# Nanobody variants against a Vibrio 6-phospho-beta-glucosidase

Target, Vibrio 6-phospho-beta-glucosidase (possibly a single domain): MKMEHVYQLVDGIVFKGKLQKQVTLHPIDSVSYDLVEQLVEEQLQHIQNQADVVLVNDSHLQGLKGYMLLNESAASSISKIGDENVDLMFFDLCQLKISAQDWNVILTANLAIAEYYANQAAMLA

Starting nanobody, numbered sequentially along the chain: QLQLVESGGGLVQAGGSMRLSCAASRNIENFLMGWHRQAPGKQRELVAKINKALSAYADSVKGRFTISRDNTKNTVYLQMNSLKVEDTAVYYCAADDRETYDLYWGQGTQVTVSS

Predicted starting complex, target first:
């Protein structure tokens, strides 16, 4: 059973003509996370194809992958903006001009949700 | 506005195959499309998603189900192979407009897998 995790944004997002300051998050499902992993891997392949191999090493690639996965999984975890159901990618939030402060709210919320459900799984194991 | 109509459901023997179709009332090229299912007494679950180039599947259906799209026919398909009794559910098509962020649902088609 999915819990709804409701958060308040500081600046808000103009969504469908209205300023929205409430978002709802849920734990990212396995289908969505699989898609996120494929998107990130495709983006990394594009970066490697354009970058000099000497300038990019495994440590930098793993760090960038982690950052990209964090952003895309947090975006995918948003289930509502205001009362509207959504299914977003990180580019959608960039187009909606989410502020850096509000994005940090969402990233922090997504990590807390992931930690909450990881603790629930450990209790069941 | 977008209307989605699912078809292709019915009764099938375990181990059999079935193809579901979701006909959209207009062009779906810029939509993120998905199939969900709801078994009796259970919550609706996402089965598969597809964007322009990439598709993803629930672990329970990987290797057995294939989502595909034909933008010229405004149609999304779910090919279901090696069907199991636990695949019995109402299957729903969903469309997420990547420009307006509107989410649309079909009314569903029943799939019943008998042993």
């Amino acid at each position: 059973m999915k819990m709804e995790h409701v958060y308040q944004l500081v600046d808000g997002i103009v969504f469908k003509g209205k300023l929205q300051k409430q978002v709802t998050l849920h734990p990212i499902d396995s289908v969505s996370y699989d898609l996120v992993e494929q998107l990130v891997e495709e983006q990394l392949q594009h970066i490697q194809n354009q970058a000099d191999v000497v300038l990019v090493n495994d440590s930098h690639l793993q760090g960038l992958k982690g950052y990209m996965l964090l952003n895309e999984s947090a975006a995918s975890s948003i289930s509502k903006i205001g009362d509207e159901n959504v299914d977003l990618m990180f580019f959608d939030l960039c187009q909606l001009k989410i502020s850096a402060q509000d994005w940090n709210v969402i990233l922090t919320a997504n990590l807390a949700i992931a930690e909450y459900y990881a603790n629930q799984a450990a209790m069941l194991a | 506005q977008l209307q989605l109509v699912e078809s292709g459901g019915g009764l099938v023997q375990a181990g059999g195959s079935m193809r579901l179709s979701c006909a959209a009332s207009r062009n779906i090229e810029n939509f993120l499309m998905g199939w969900h299912r709801q078994a009796p007494g259970k919550q609706r679950e996402l089965v598969a998603k597809i964007n322009k180039a990439l598709s993803a599947y629930a672990d329970s259906v990987k290797g057995r189900f294939t989502i595909s799209r034909d933008n010229t026919k405004n149609t999304v398909y779910l090919q279901m192979n090696s069907l199991k009794v636990e695949d019995t559910a109402v299957y729903y098509c969903a469309a997420d407009d990547r420009e307006t962020y509107d989410l649309y649902w079909g009314q569903g088609t029943q799939v019943t897998v008998s042993s």

All structures and binding effects described here were computed, and none was tested by experiment.

## Step 1: D96K

D96K reduced predicted binding. Asp96 in the nanobody's CDR3 lay near target Asp87, so reversing its charge could in principle have replaced repulsion with attraction. The lysine variant could not be placed reliably on the target, however, and the original contact did not explain the loss.

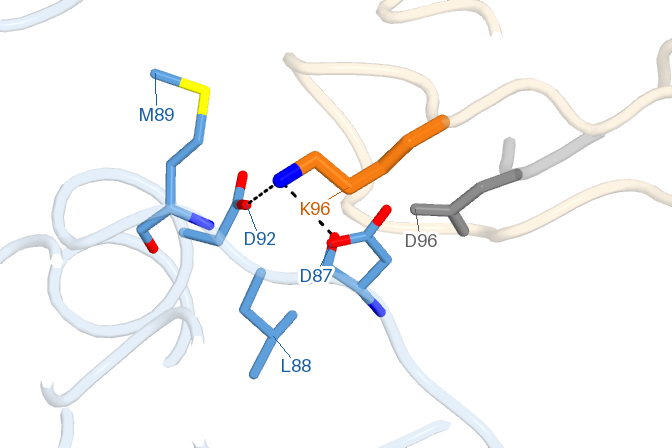
D96K, with the old side chain in gray, the new one in orange, and target Asp87, Leu88, Met89 and Asp92 in blue. Only one of the repeated predictions is pictured each time, with dashes for its possible hydrogen bonds; the text goes by what most predictions agree on, which may be fewer bonds.

## Step 2: K49Y

Computed binding went down with K49Y. In CDR2, Lys49 had rested against target Val31 and Leu35, hydrogen-bonded to Ser32 and formed a salt bridge with Asp87. The variant had no dependable binding mode, plausibly because tyrosine cannot supply that charge pairing.

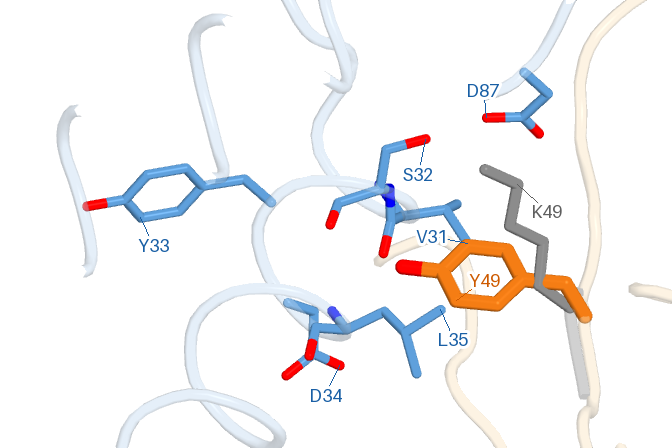
K49Y overlaid on the earlier design's pose, with target Val31, Ser32, Leu35 and Asp87.

## Step 3: Y101R

The calculation disfavored Y101R. The ring of CDR3 Tyr101 had lain against target Phe15, Asp92 and Leu96. With arginine the complex was uncertain, but a charged group may suit this largely nonpolar patch poorly, despite the nearby aspartate.

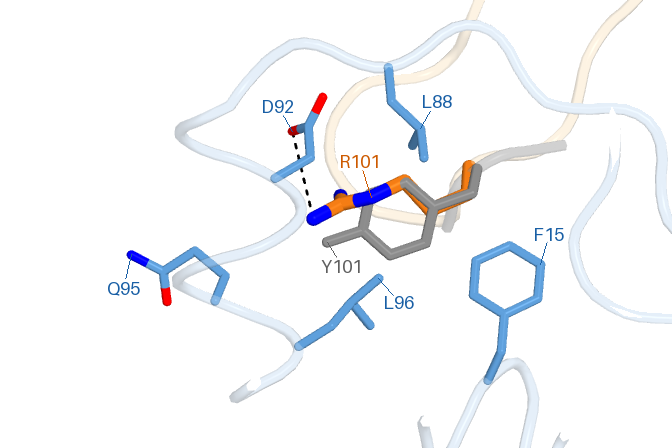
Y101R beside target Phe15, Leu88, Asp92 and Leu96.

## Step 4: L103Y

L103Y improved predicted binding and was carried forward. Leu103 in CDR3 had packed against target Asn85, whereas the tyrosine only grazed it. A partly polar ring may be more at home beside an amide, but the contacts did not account for the gain.

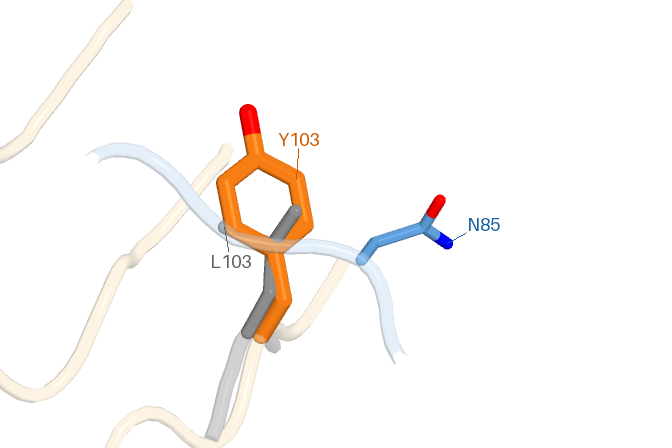
L103Y next to target Asn85.

## Step 5: Y103D

With Y103D, computed binding fell far below that of the best design so far. Nanobody Tyr103 had made only light contact with target Asn85, and the aspartate variant's placement was unresolved. Both leucine and tyrosine fared better, suggesting that a larger, uncharged side chain suits this position.

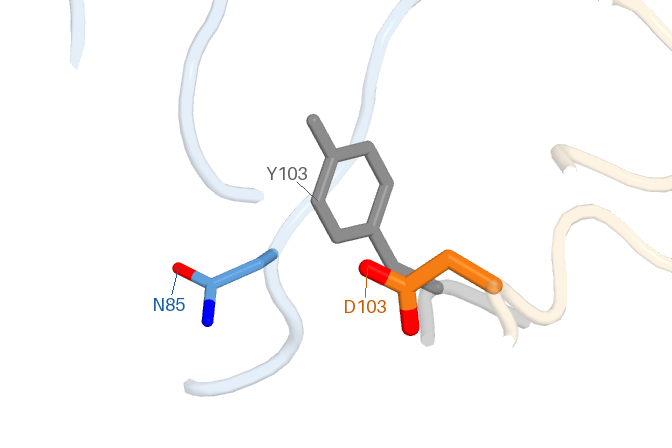
Y103D with target Asn85.

## Step 6: T100Y

T100Y was strongly disfavored by the calculation. Thr100 in CDR3 had just brushed target Lys16, and no trustworthy complex emerged with tyrosine. The bulky ring may have disturbed the loop's shape, although so slight a contact left the cause open.

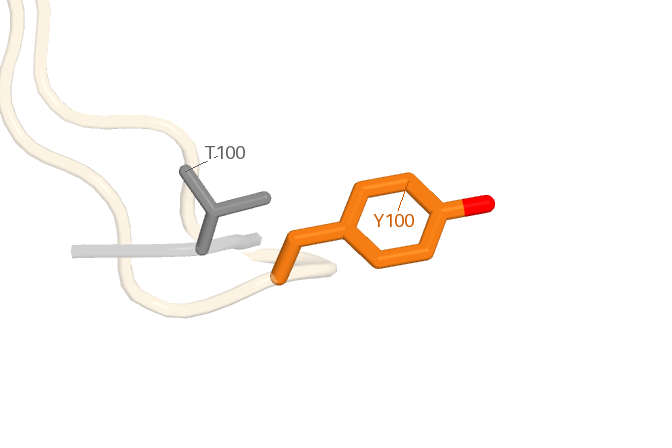
T100Y, with no target residue near enough to be drawn.

## Step 7: A58I

Predicted binding was greatly reduced by A58I. Ala58 in CDR2 sat just within reach of target Ser30 and Val31. The variant could not be positioned with confidence, so crowding of that helix by the branched isoleucine was only a possible explanation.

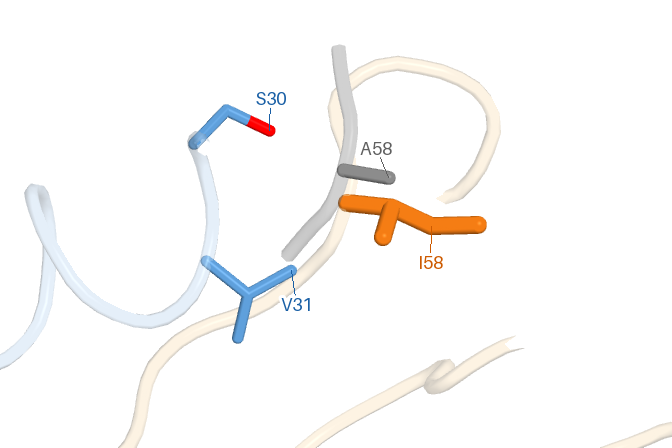
A58I near target Ser30 and Val31.

## Step 8: Y101L

Computed binding went up with Y101L, which joined L103Y in the best design so far. Leucine packed against target Phe15, Leu88 and Asp92, as Tyr101 had just before the mutation. Elsewhere in CDR3, Arg98 gained contact with target Met89, Asp96 and Tyr103 settled against target Asp87, and the close approach of the two aspartates' charges disappeared. A smaller hydrophobic residue may have let the loop seat better.

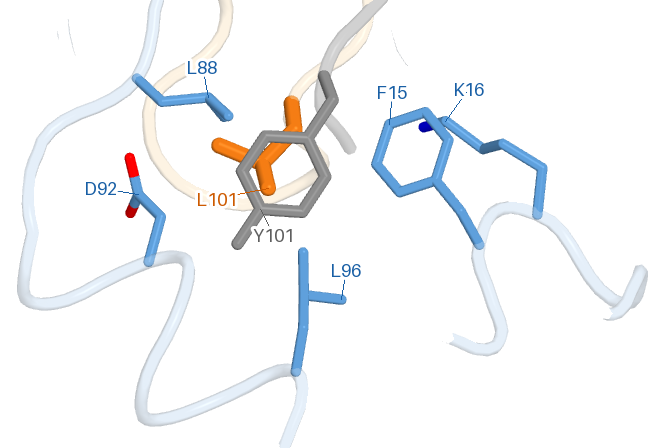
Y101L among target Phe15, Lys16, Leu88, Asp92 and Leu96.

## Step 9: R98Q

R98Q lowered predicted binding. In CDR3, glutamine preserved the hydrogen bond to the backbone of target Asp87, but lost arginine's packing against Met89 and its salt bridge with Asp92. A new contact between CDR1 Leu32 and target Asp87 apparently did not compensate.

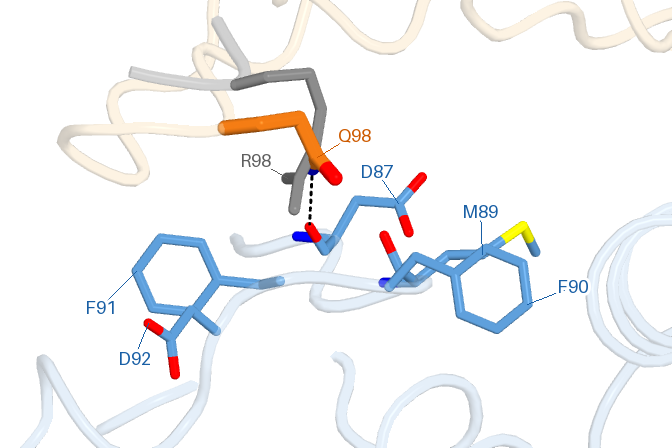
R98Q alongside target Asp87, Met89 and Asp92.

## Step 10: Y57W

Computed binding dropped sharply with Y57W. Tyr57 in CDR2 had only skimmed target Val31 and Asp34, and the tryptophan variant gave no reliable arrangement of the two proteins. Those marginal contacts did not explain so large an effect.

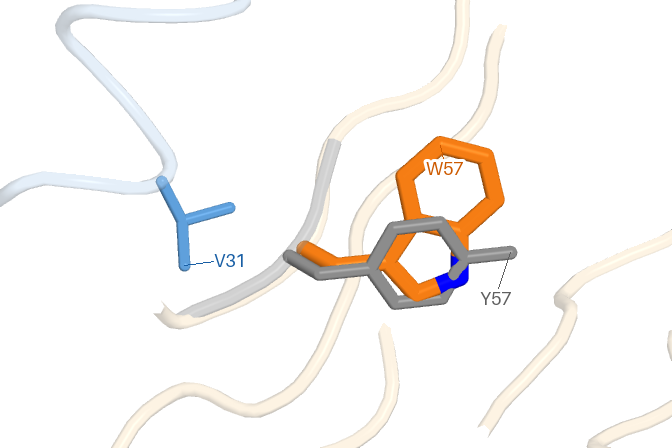
Y57W beside target Val31.

## Step 11: L54R

L54R was disfavored by the calculation. Leu54 in CDR2 had lain along a target helix, touching Leu35, Gln38, Leu39 and Glu42. Arginine added a hydrogen bond to Gln38 and a salt bridge with Glu42, but lost both target leucines, and the charge of nanobody Asp96 again approached target Asp87. The new polar bonds seemed insufficient to offset these costs.

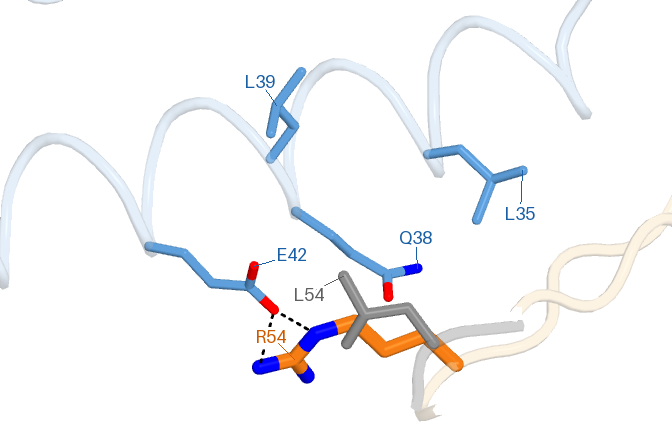
L54R with target Leu35, Gln38, Leu39 and Glu42.

## Step 12: N51Y

N51Y greatly improved predicted binding and was kept alongside L103Y+Y101L. Asn51 in CDR2 had scarcely reached target Leu35 and Leu39. Tyrosine packed against target Leu39 and Met89, while nanobody Leu32 gained contact with target Asp87. The ring probably covered nonpolar surface between the helix and the loop that the short, polar asparagine had left open.

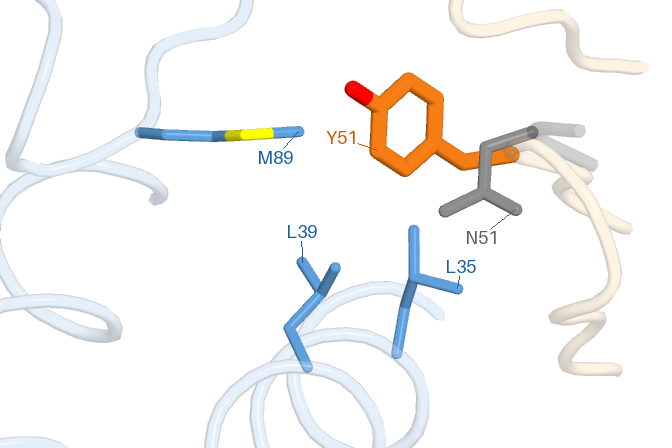
N51Y near target Leu35, Leu39 and Met89.

## Step 13: D102I

Predicted binding was reduced by D102I. Asp102 in CDR3 had formed a salt bridge with target Lys16, which isoleucine hardly touched. The backbone of nanobody Thr100 also lost its hydrogen bond to that lysine, suggesting that the charge pair helped hold this stretch of loop in place.

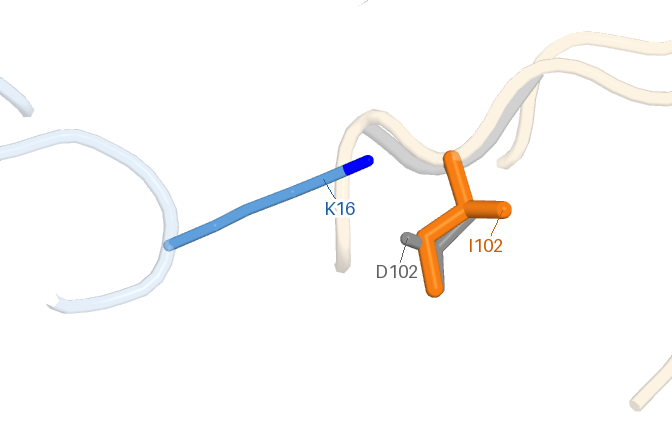
D102I next to target Lys16.

## Step 14: Y51E

The calculation disfavored Y51E. Glutamate gave up tyrosine's packing against target Leu39 and Met89, retaining only a glancing contact with the methionine. A carboxylate is costly to remove from water and was probably a poor match for these nonpolar side chains.

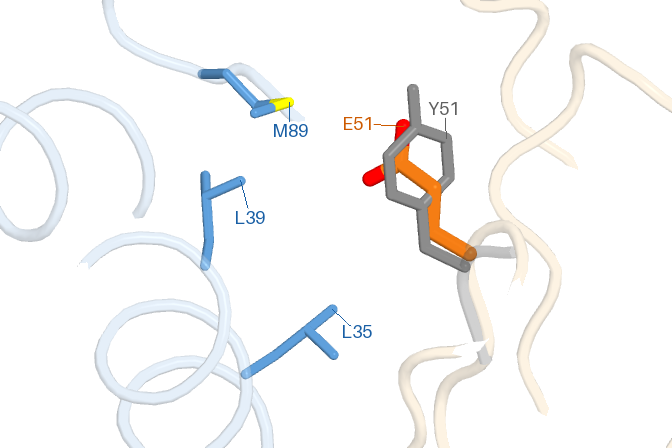
Y51E with target Leu35, Leu39 and Met89.

## Step 15: K49L

K49L sent computed binding down steeply, and the variant's position on the target was uncertain. Leucine might mimic nanobody Lys49's hydrocarbon contacts with target Val31 and Leu35, but not its bonds to Ser32 and Asp87. Together with K49Y, this pointed to a need for lysine's reach and charged tip.

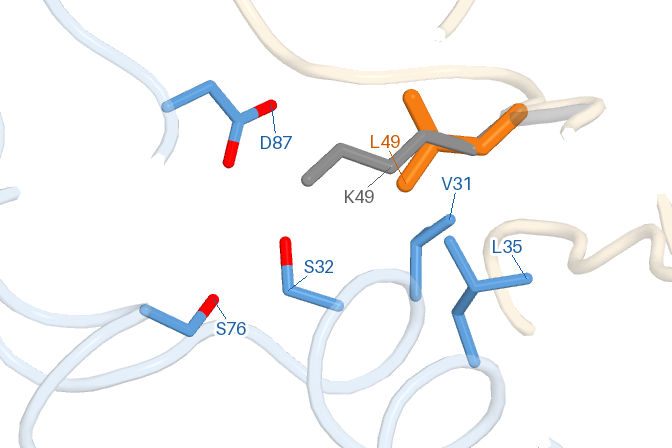
K49L overlaid on the earlier design's pose, with target Val31, Ser32, Leu35, Ser76 and Asp87.

## Step 16: A56G

A56G reduced predicted binding. Ala56 in CDR2 had nestled against target Val31, Asp34 and Leu35, all of which glycine only grazed. Nanobody Tyr57 gained a backbone hydrogen bond to target Asp34, but nanobody Tyr51 lost its packing with target Leu39. The methyl group likely both filled space and steadied the loop.

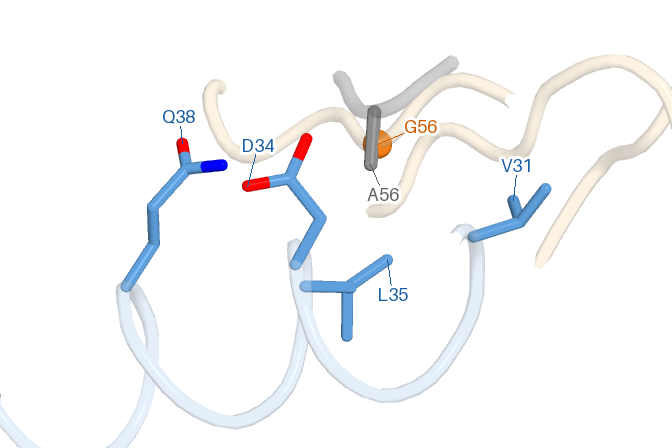
A56G beside target Val31, Asp34, Leu35 and Gln38.

## Step 17: R98Q

Computed binding went down when R98Q was repeated with Tyr51 present. This time glutamine hydrogen-bonded to the backbones of target Asp87 and Met89 and kept the Met89 packing, but again lacked the salt bridge with Asp92.

Nanobody Asp96 gained a hydrogen bond to the target's Asp87 backbone, while nanobody Gln43 lost one to the target's Lys2 backbone. Nanobody Tyr51 and Leu101 also lost packing with target Leu39 and Asp92, respectively. The missing salt bridge, common to both R98Q steps, was the likeliest cause.

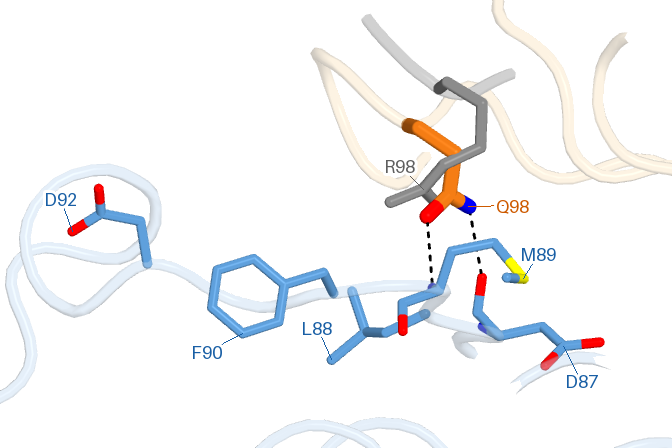
R98Q with target Asp87, Leu88, Met89 and Asp92.

## Step 18: Y51L

Y51L left predicted binding essentially unchanged, and nanobody Tyr51 was retained. Leucine kept the packing against target Leu39 but not Met89. Given the poorer results with asparagine and glutamate, hydrophobic contact with Leu39 appeared to matter more than an aromatic ring.

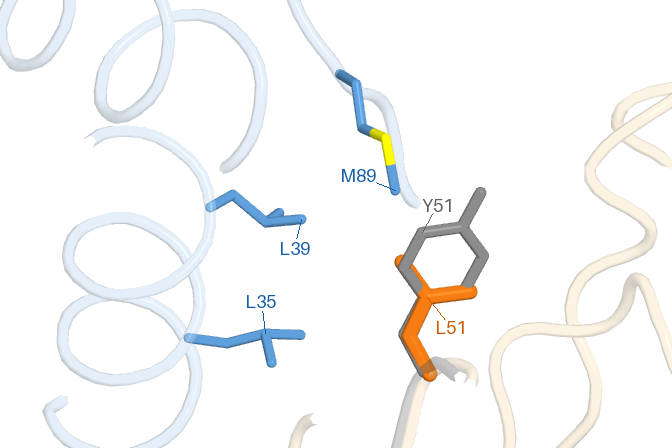
Y51L near target Leu35, Leu39 and Met89.

## The design carrying N51Y+Y101L+L103Y

The top-ranked variant in the series carried N51Y+Y101L+L103Y. Its predicted binding was much improved over the starting nanobody's, and its interface was modeled with confidence.

Final sequence: QLQLVESGGGLVQAGGSMRLSCAASRNIENFLMGWHRQAPGKQRELVAKIYKALSAYADSVKGRFTISRDNTKNTVYLQMNSLKVEDTAVYYCAADDRETLDYYWGQGTQVTVSS

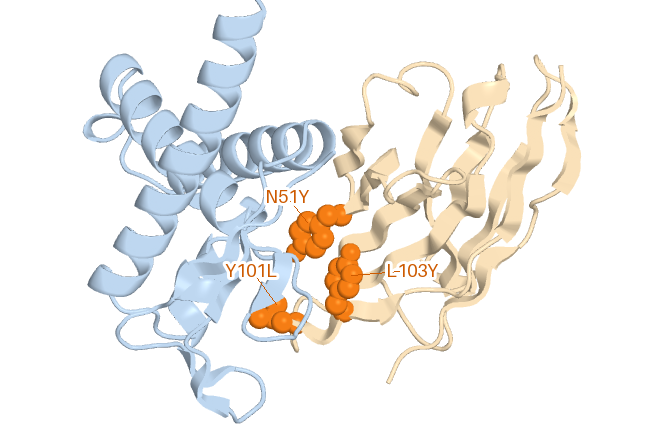
The whole final complex, with the target in pale blue, the nanobody in pale orange and the side chains that differ from the start as orange spheres.

## What the predictions favor against this target

The predictions favored three charge pairs: nanobody Lys49 with target Asp87, Arg98 with target Asp92, and Asp102 with target Lys16. Around these, they favored hydrophobic packing, with nanobody Leu54 and Ala56 along the target helix, tyrosine or leucine at position 51 against target Leu39, and leucine at 101 against target Phe15 and Leu88. Tyrosine was preferred at nanobody position 103, for less clear reasons.

The calculations argued against removing any of those salt bridges, putting the tested charges at nanobody positions 51, 54, 101 or 103, reversing the charge at 96, or trimming Ala56 to glycine. They also argued against assuming that light contact means spare room: tyrosine was favored at 51, but the larger side chains tried at 57, 58 and 100 all sharply reduced predicted binding.